The target was a pyridoxamine 5'-phosphate oxidase family protein from Isoptericola, possibly a single domain of it. Its site spanned strands, helices and loops, mixing hydrophobic and polar side chains.

Target sequence: MTVPPQGPPPPADPDLVADARRVLTAVRYLVLATVDADGAPHASPVFFTQAGRDLYWVSNPRAHHSRNVATEPRVDAVVFDSTRAIGAGEAVYVTGRARQVPDDELAERCAAAYADPRGLSPFTPAELSGESDLRLYVLTVDEWFLHAPGSHPTRGGGTDRRLYVDLP

Starting 77-residue minibinder: GIVAEMREVFDEFVNGDPSFDNFLKAESVAEEYAKEVKKGNVSEEEKKEAKELLRAGIKVAEEQDYSSAVLQMVLKI

Modelled complex:
Amino acid sequence: MTVPPQGPPPPADPDLVADARRVLTAVRYLVLATVDADGAPHASPVFFTQAGRDLYWVSNPRAHHSRNVATEPRVDAVVFDSTRAIGAGEAVYVTGRARQVPDDELAERCAAAYADPRGLSPFTPAELSGESDLRLYVLTVDEWFLHAPGSHPTRGGGTDRRLYVDLP
Amino acid sequence: GIVAEMREVFDEFVNGDPSFDNFLKAESVAEEYAKEVKKGNVSEEEKKEAKELLRAGIKVAEEQDYSSAVLQMVLKI
Repeated sequence: MTVPPQGPPPPADPDLVADARRVLTAVRYLVLATVDADGAPHASPVFFTQAGRDLYWVSNPRAHHSRNVATEPRVDAVVFDSTRAIGAGEAVYVTGRARQVPDDELAERCAAAYADPRGLSPFTPAELSGESDLRLYVLTVDEWFLHAPGSHPTRGGGTDRRLYVDLP
Repeated sequence: GIVAEMREVFDEFVNGDPSFDNFLKAESVAEEYAKEVKKGNVSEEEKKEAKELLRAGIKVAEEQDYSSAVLQMVLKI
């Protein structure tokens, strides 16, 4: 039985893409949503960087969110700019899978994660492996959504929405 | 100077209220410290104190399940 034609996805809406990129650049923390072993949700703010569809952060593997990711890699995250006026808030939501970056990928992924260190010293593979207390984590994004307030003249429909964004 | 500001902010985060708001203030003052180090405005004695403050802040941040990455990046300087 054929599914309705799935032709090439529609072209990315350049306004949505530009707005999502602006939020991802301006906001330095994401809130990572993970699940405990007993099913309870856990929210953790992490400092992140982006390379393409990958979001990176550095954490101790013993941290609560790191232990959660080790047993359930499916995560949600939000990059939320709460400094805007009420009704003008901006946010990017993501779904995806998070994992610790294994040693054999560290050189490539550290280079990607810290391509633009912006005045802080980047982490090296040696600092994220071996006897170090720190490891690199990656969220491989499945879906991106941009917050659309219900009052937005073209994006809103009277209620707040999450609009799918095709970020390349 | 900047290390005196750092001392005040980190004291509140480490020995007072380890809230996320105070954590963000600690990160902000740590980033300003990093800028001053790059300018050559921080003595070796001040750097020694700053590193002690950073290590204490990192420990509390990890206890609270906050990301210590920014403080760790500053500590490397």

All structures and binding changes were computed predictions, not measurements. Each mutant was made from, and compared with, the incumbent, the best design so far.

The first mutant combined Glu27Asp in binder helix 2 with Val70Thr and Val74Leu in helix 4. Glu27 had hydrogen-bonded to target Tyr29, Val70 had rested against target Phe47, and Val74 had no steady partner. The swaps made predicted binding about the same and were dropped. Asp27 kept the hydrogen bond but lost packing, perhaps offsetting a new bond from Thr70 to target Tyr29.

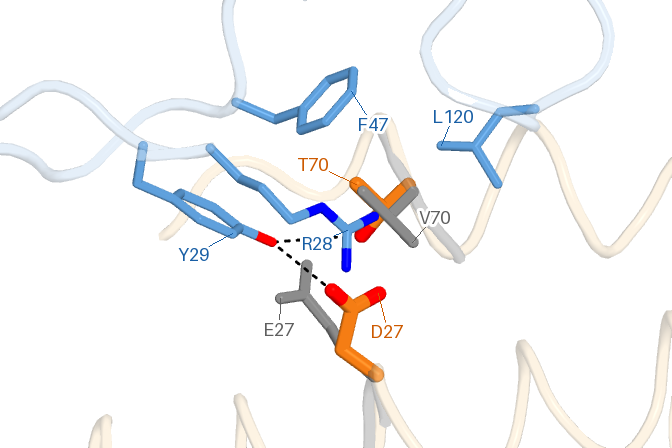
Val70Thr and Glu27Asp (old side chains gray, new orange) near target Tyr29, Phe47 and Leu120 (blue). Dashes in these pictures mark polar contacts in a single prediction; the text counts only contacts that most of the models share.

Phe20Met, Met73Gln and Lys76Arg replaced, respectively, a contact with target Pro45, packing against target Tyr114, Leu120 and Phe123, and a salt bridge to target Glu127. They yielded a binder predicted to grip less firmly. It could not be placed reliably, so contacts offered no explanation.

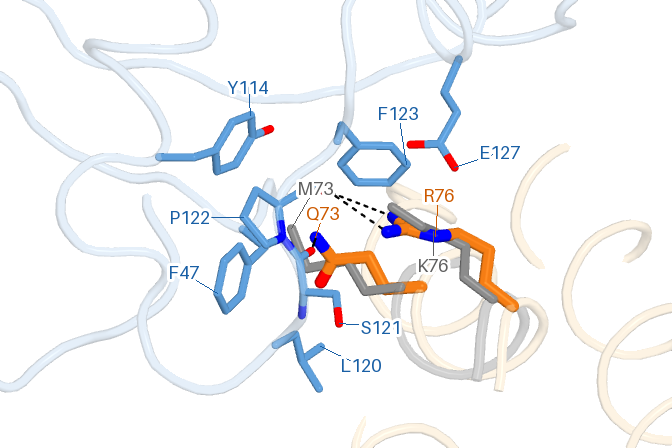
Met73Gln and Lys76Arg near target Leu120, Phe123 and Glu127.

Leu24Gln and Ile77Lys changed residues that grazed target Tyr29 and Ser121, while Glu31Asp shortened the salt-bridge partner of target Arg28. Bearing these swaps, the binder was expected to bind less strongly. Its placement was uncertain, but aspartate may have been too short for the bridge.

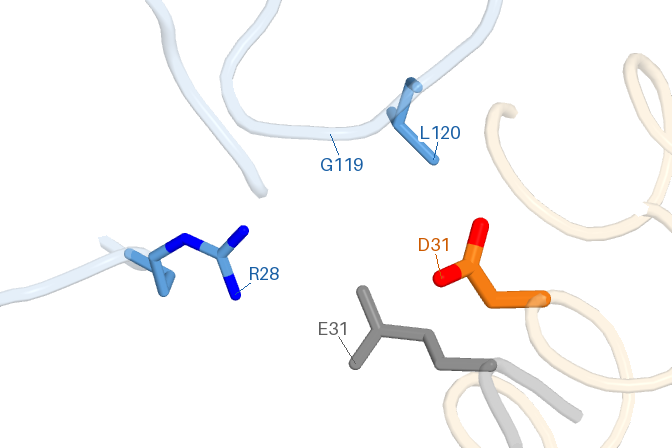
Glu31Asp near target Arg28, Gly119 and Leu120.

Phe23Tyr and Lys38Glu altered glancing contacts with target Tyr29 and Gly119, and Met73Phe put a ring in place of the methionine beside target Phe123. As a variant of the incumbent, this was an about equally effective binder in the prediction and was not kept. Phe73 met target Leu120 and Ser121 but left Tyr114 and Phe123, apparently an even trade.

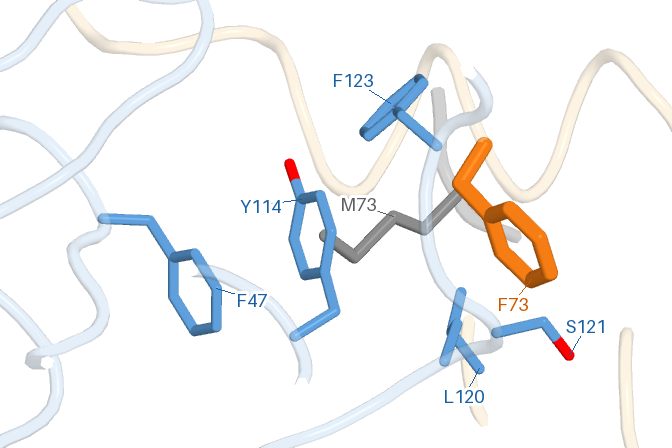
Met73Phe near target Tyr114, Leu120, Ser121 and Phe123.

Phe20Ile, Ala34Ile and Ser67Lys came next. Phe20 had touched target Pro45, Ala34 had no steady partner, and Ser67, in a binder loop, had lain against target Val46. For modelled binding, the set was detrimental. No dependable pose emerged, though lysine may have crowded the target strand.

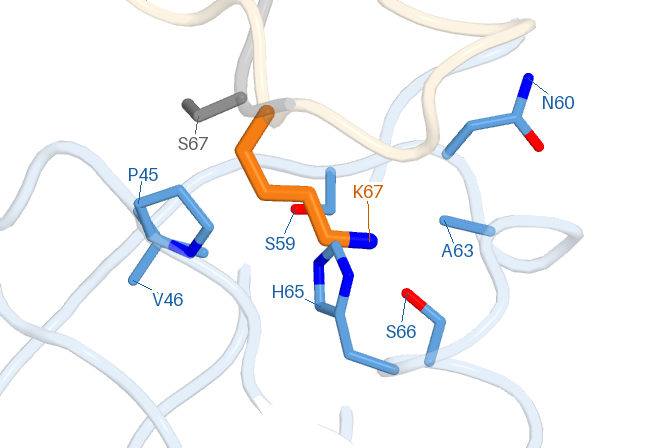
Ser67Lys, laid onto the incumbent's pose, near target Pro45, Val46 and His65.

Phe20Met and Met73Gln returned with Phe23Leu, changing residues that touched target Pro45, Phe123 and, faintly, Tyr29. The swaps made predicted binding stronger, and this mutant became the incumbent. Met20 reached both target Tyr29 and Pro45, while Gln73 hydrogen-bonded to the backbone of target Ser121. Since the same pair had lost alongside Lys76Arg, probably either that arginine hurt or Leu23 helped.

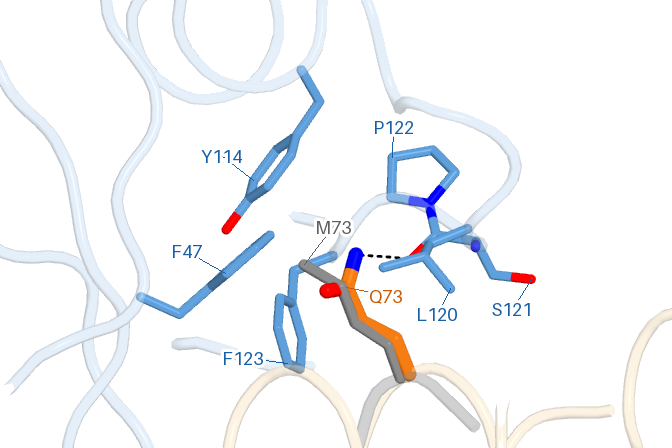
Met73Gln near target Leu120, Ser121 and Phe123.

Glu27Asp, Ala69Gln and Gln73Lys altered the hydrogen-bond partner of target Tyr29, a small contact with target Phe123, and the new bond to target Ser121. They yielded a binder predicted to grip far more firmly, and all were carried forward. Asp27 still held target Tyr29, and Gln69 reached target Phe47 and Val58. Lys73 formed a salt bridge with target Glu127 and took over binder Lys76's bond to the backbone of target Pro122. That charge pairing plausibly helped, though no swap was isolated.

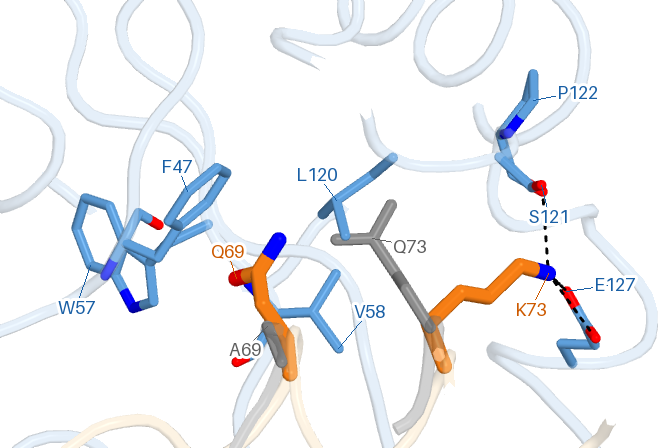
Gln73Lys and Ala69Gln near target Val58, Pro122 and Glu127.

Gln69Ala removed the side chain bonded to the backbone of target Val58, and Val74Ala trimmed a residue without a steady partner. Bearing both, the binder was predicted to bind more strongly and became the incumbent. Ala69 touched only target Phe123, Ala74 grazed target Leu120, and Lys73 gained packing against that leucine. Smaller side chains may have let helix 4 settle better, and Gln69's extra contacts appeared dispensable.

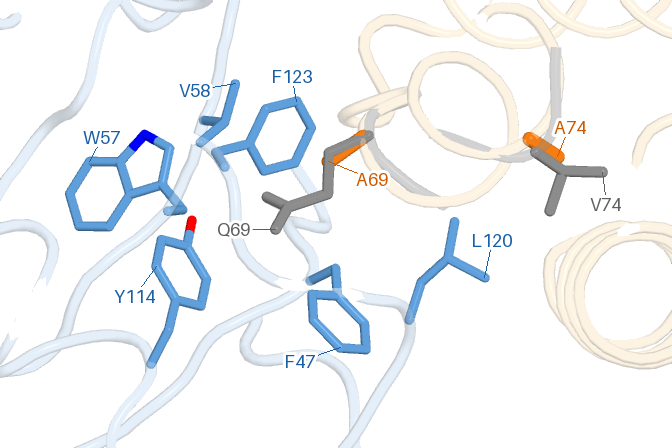
Gln69Ala and Val74Ala near target Val58, Leu120 and Phe123.

Leu23Tyr and Ala69Tyr enlarged residues lying against target Tyr29 and Phe123. As a variant of the incumbent, this was computed to be a far weaker binder, with no reliable pose. Tyr23 had been tolerated in an earlier design, making crowding at position 69 the likelier cause.

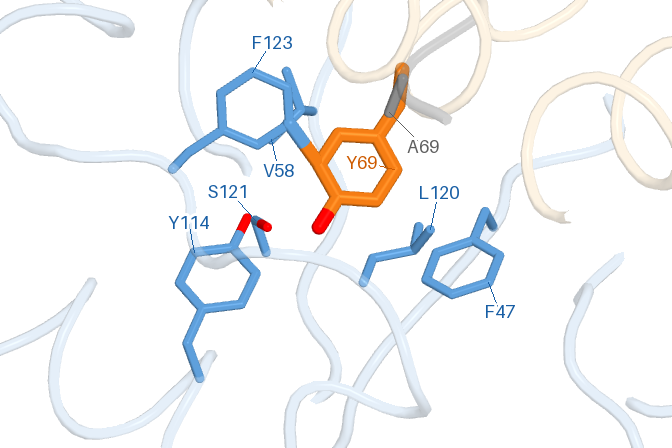
Ala69Tyr near target Phe47, Val58 and Phe123.

Tyr66Leu replaced a loop ring resting on target Pro45, and Ala69Phe replaced the methyl group against target Phe123. For predicted binding, the pair was strongly detrimental. The pose was unresolved, but a second loss with a ring at position 69 suggested limited room there.

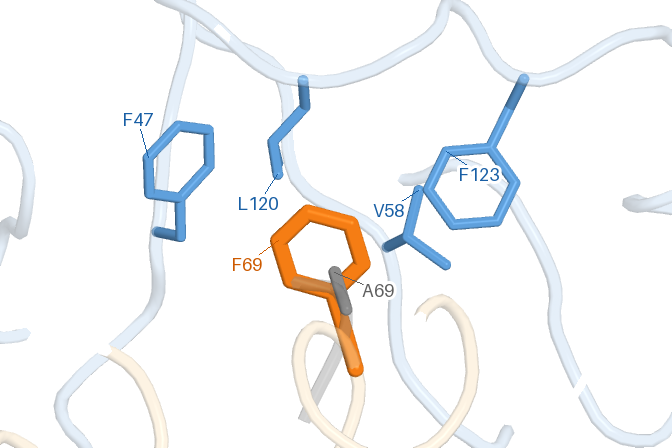
Ala69Phe near target Phe47, Val58 and Phe123.

Asp27Glu lengthened the partner of target Tyr29, and Ala34Leu enlarged a residue brushing target Leu120. Together they made predicted binding far weaker. Glu27 kept its hydrogen bond without the packing, Leu34 found no steady partner, and binder Ser67 lost a bond to the backbone of target Phe47. The binder may have shifted, and because earlier designs had accommodated Glu27, Leu34 could have been responsible.

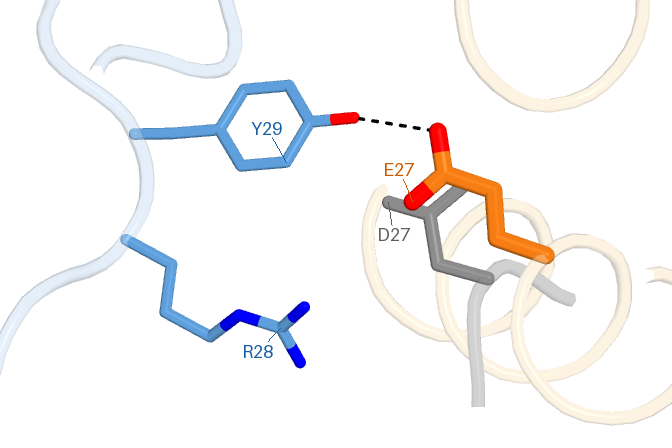
Asp27Glu near target Arg28 and Tyr29.

Asp27Ser, Tyr66Ile and Lys73Tyr changed partners of target Tyr29, Pro45 and Glu127, respectively. They yielded a binder expected to grip far less firmly. Ser27 and Ile66 retained their partners, but Tyr73 lost the salt bridge and the bond to target Pro122, and binder Ser67 again let go of target Phe47. The missing polar links probably contributed.

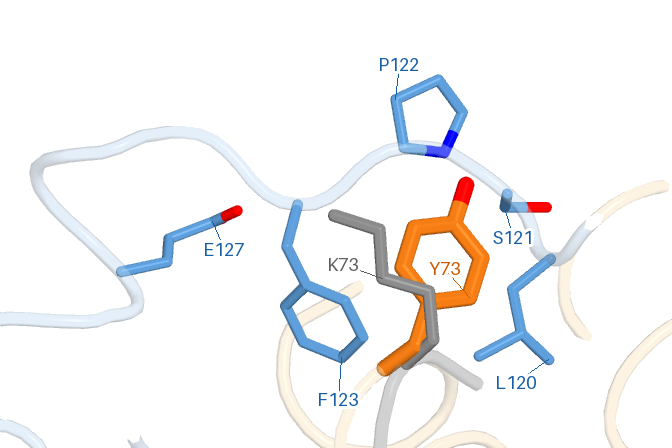
Lys73Tyr near target Pro122, Phe123 and Glu127.

Asp27Glu, Glu31Lys and Lys73Leu altered the residues bonded to target Tyr29, Arg28 and Glu127. Bearing them, the binder was modelled as binding far less strongly. No trustworthy pose resulted, but lysine would likely repel target Arg28, and leucine could not pair with target Glu127.

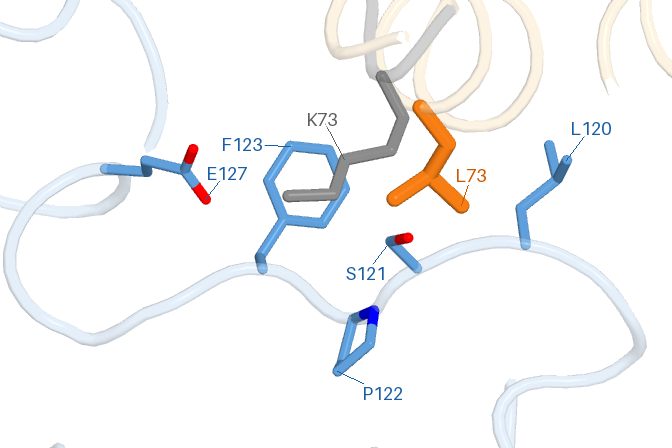
Lys73Leu near target Leu120, Phe123 and Glu127.

Leu23Ile, Ser67Gln and Lys73Trp replaced a contact with target Tyr29, the serine bonded to the backbones of target Pro45 and Phe47, and the bridge to target Glu127. As a variant of the incumbent, this was a far weaker predicted binder. Its position was unclear, so added bulk and lost charge remained only possible causes.

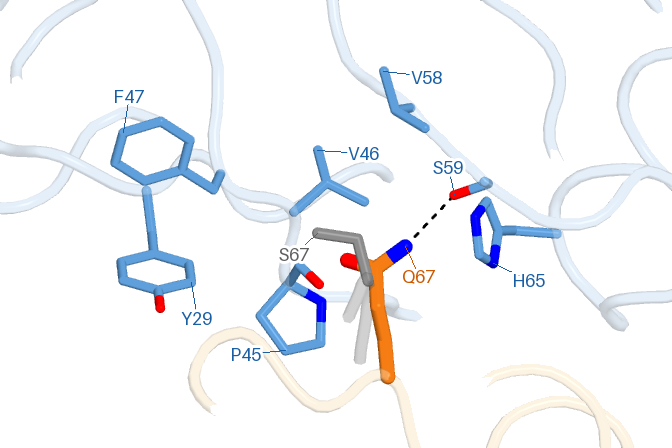
Ser67Gln near target Pro45, Val46 and Phe47.

Glu31Pro, Ala69Leu and Ala74Lys changed residues that bridged to target Arg28, touched target Phe123 and grazed target Leu120. For computed binding, the combination was strongly detrimental, and no convincing complex formed. Proline may have distorted helix 2 besides removing the charge, while the larger side chains may have obstructed helix 4.

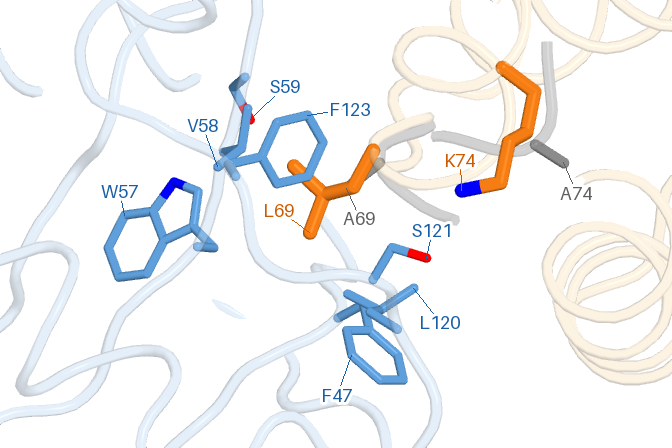
Ala69Leu and Ala74Lys near target Phe47, Leu120 and Phe123.

The best design overall was the eighth mutant, which carried Phe20Met, Phe23Leu, Glu27Asp, Met73Lys and Val74Ala. It was predicted to bind far more strongly than the start, through a confidently modelled interface.

Final sequence: GIVAEMREVFDEFVNGDPSMDNLLKADSVAEEYAKEVKKGNVSEEEKKEAKELLRAGIKVAEEQDYSSAVLQKALKI

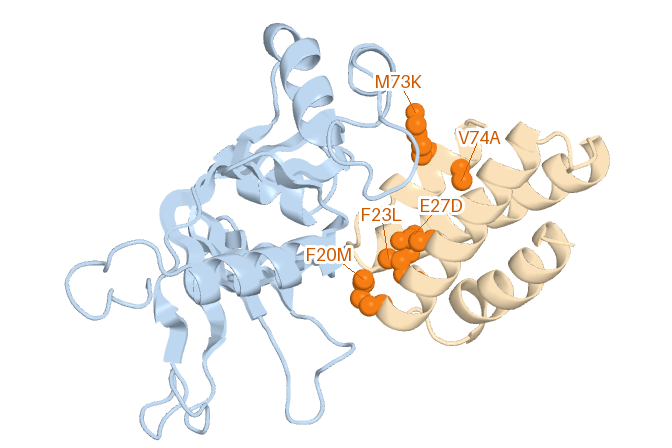
The final complex, with the target pale blue, the binder pale orange and changed side chains as orange spheres.

The predictions favored a binder with three contact regions, although combined swaps left individual contributions uncertain. On helix 2, hydrophobic Met20, Leu23 and Leu24 gathered around target Tyr29, Asp27 hydrogen-bonded to it, and acidic Glu31 paired with target Arg28. In the loop, Asp65, never varied, bonded to target His42, Ser44, His64 and His65, while the binder's aromatic Tyr66 and small, polar Ser67 lay along the target strand around Pro45. On helix 4, compact Ala69 and Val70 met target Phe123 and Phe47, position 74 was small, and Lys73 supplied both packing and a positive charge for target Glu127. The predictions disfavored mutants with long side chains at binder position 67, bulky hydrophobic ones at 34 or 69, or replacements for Glu31 or Lys73.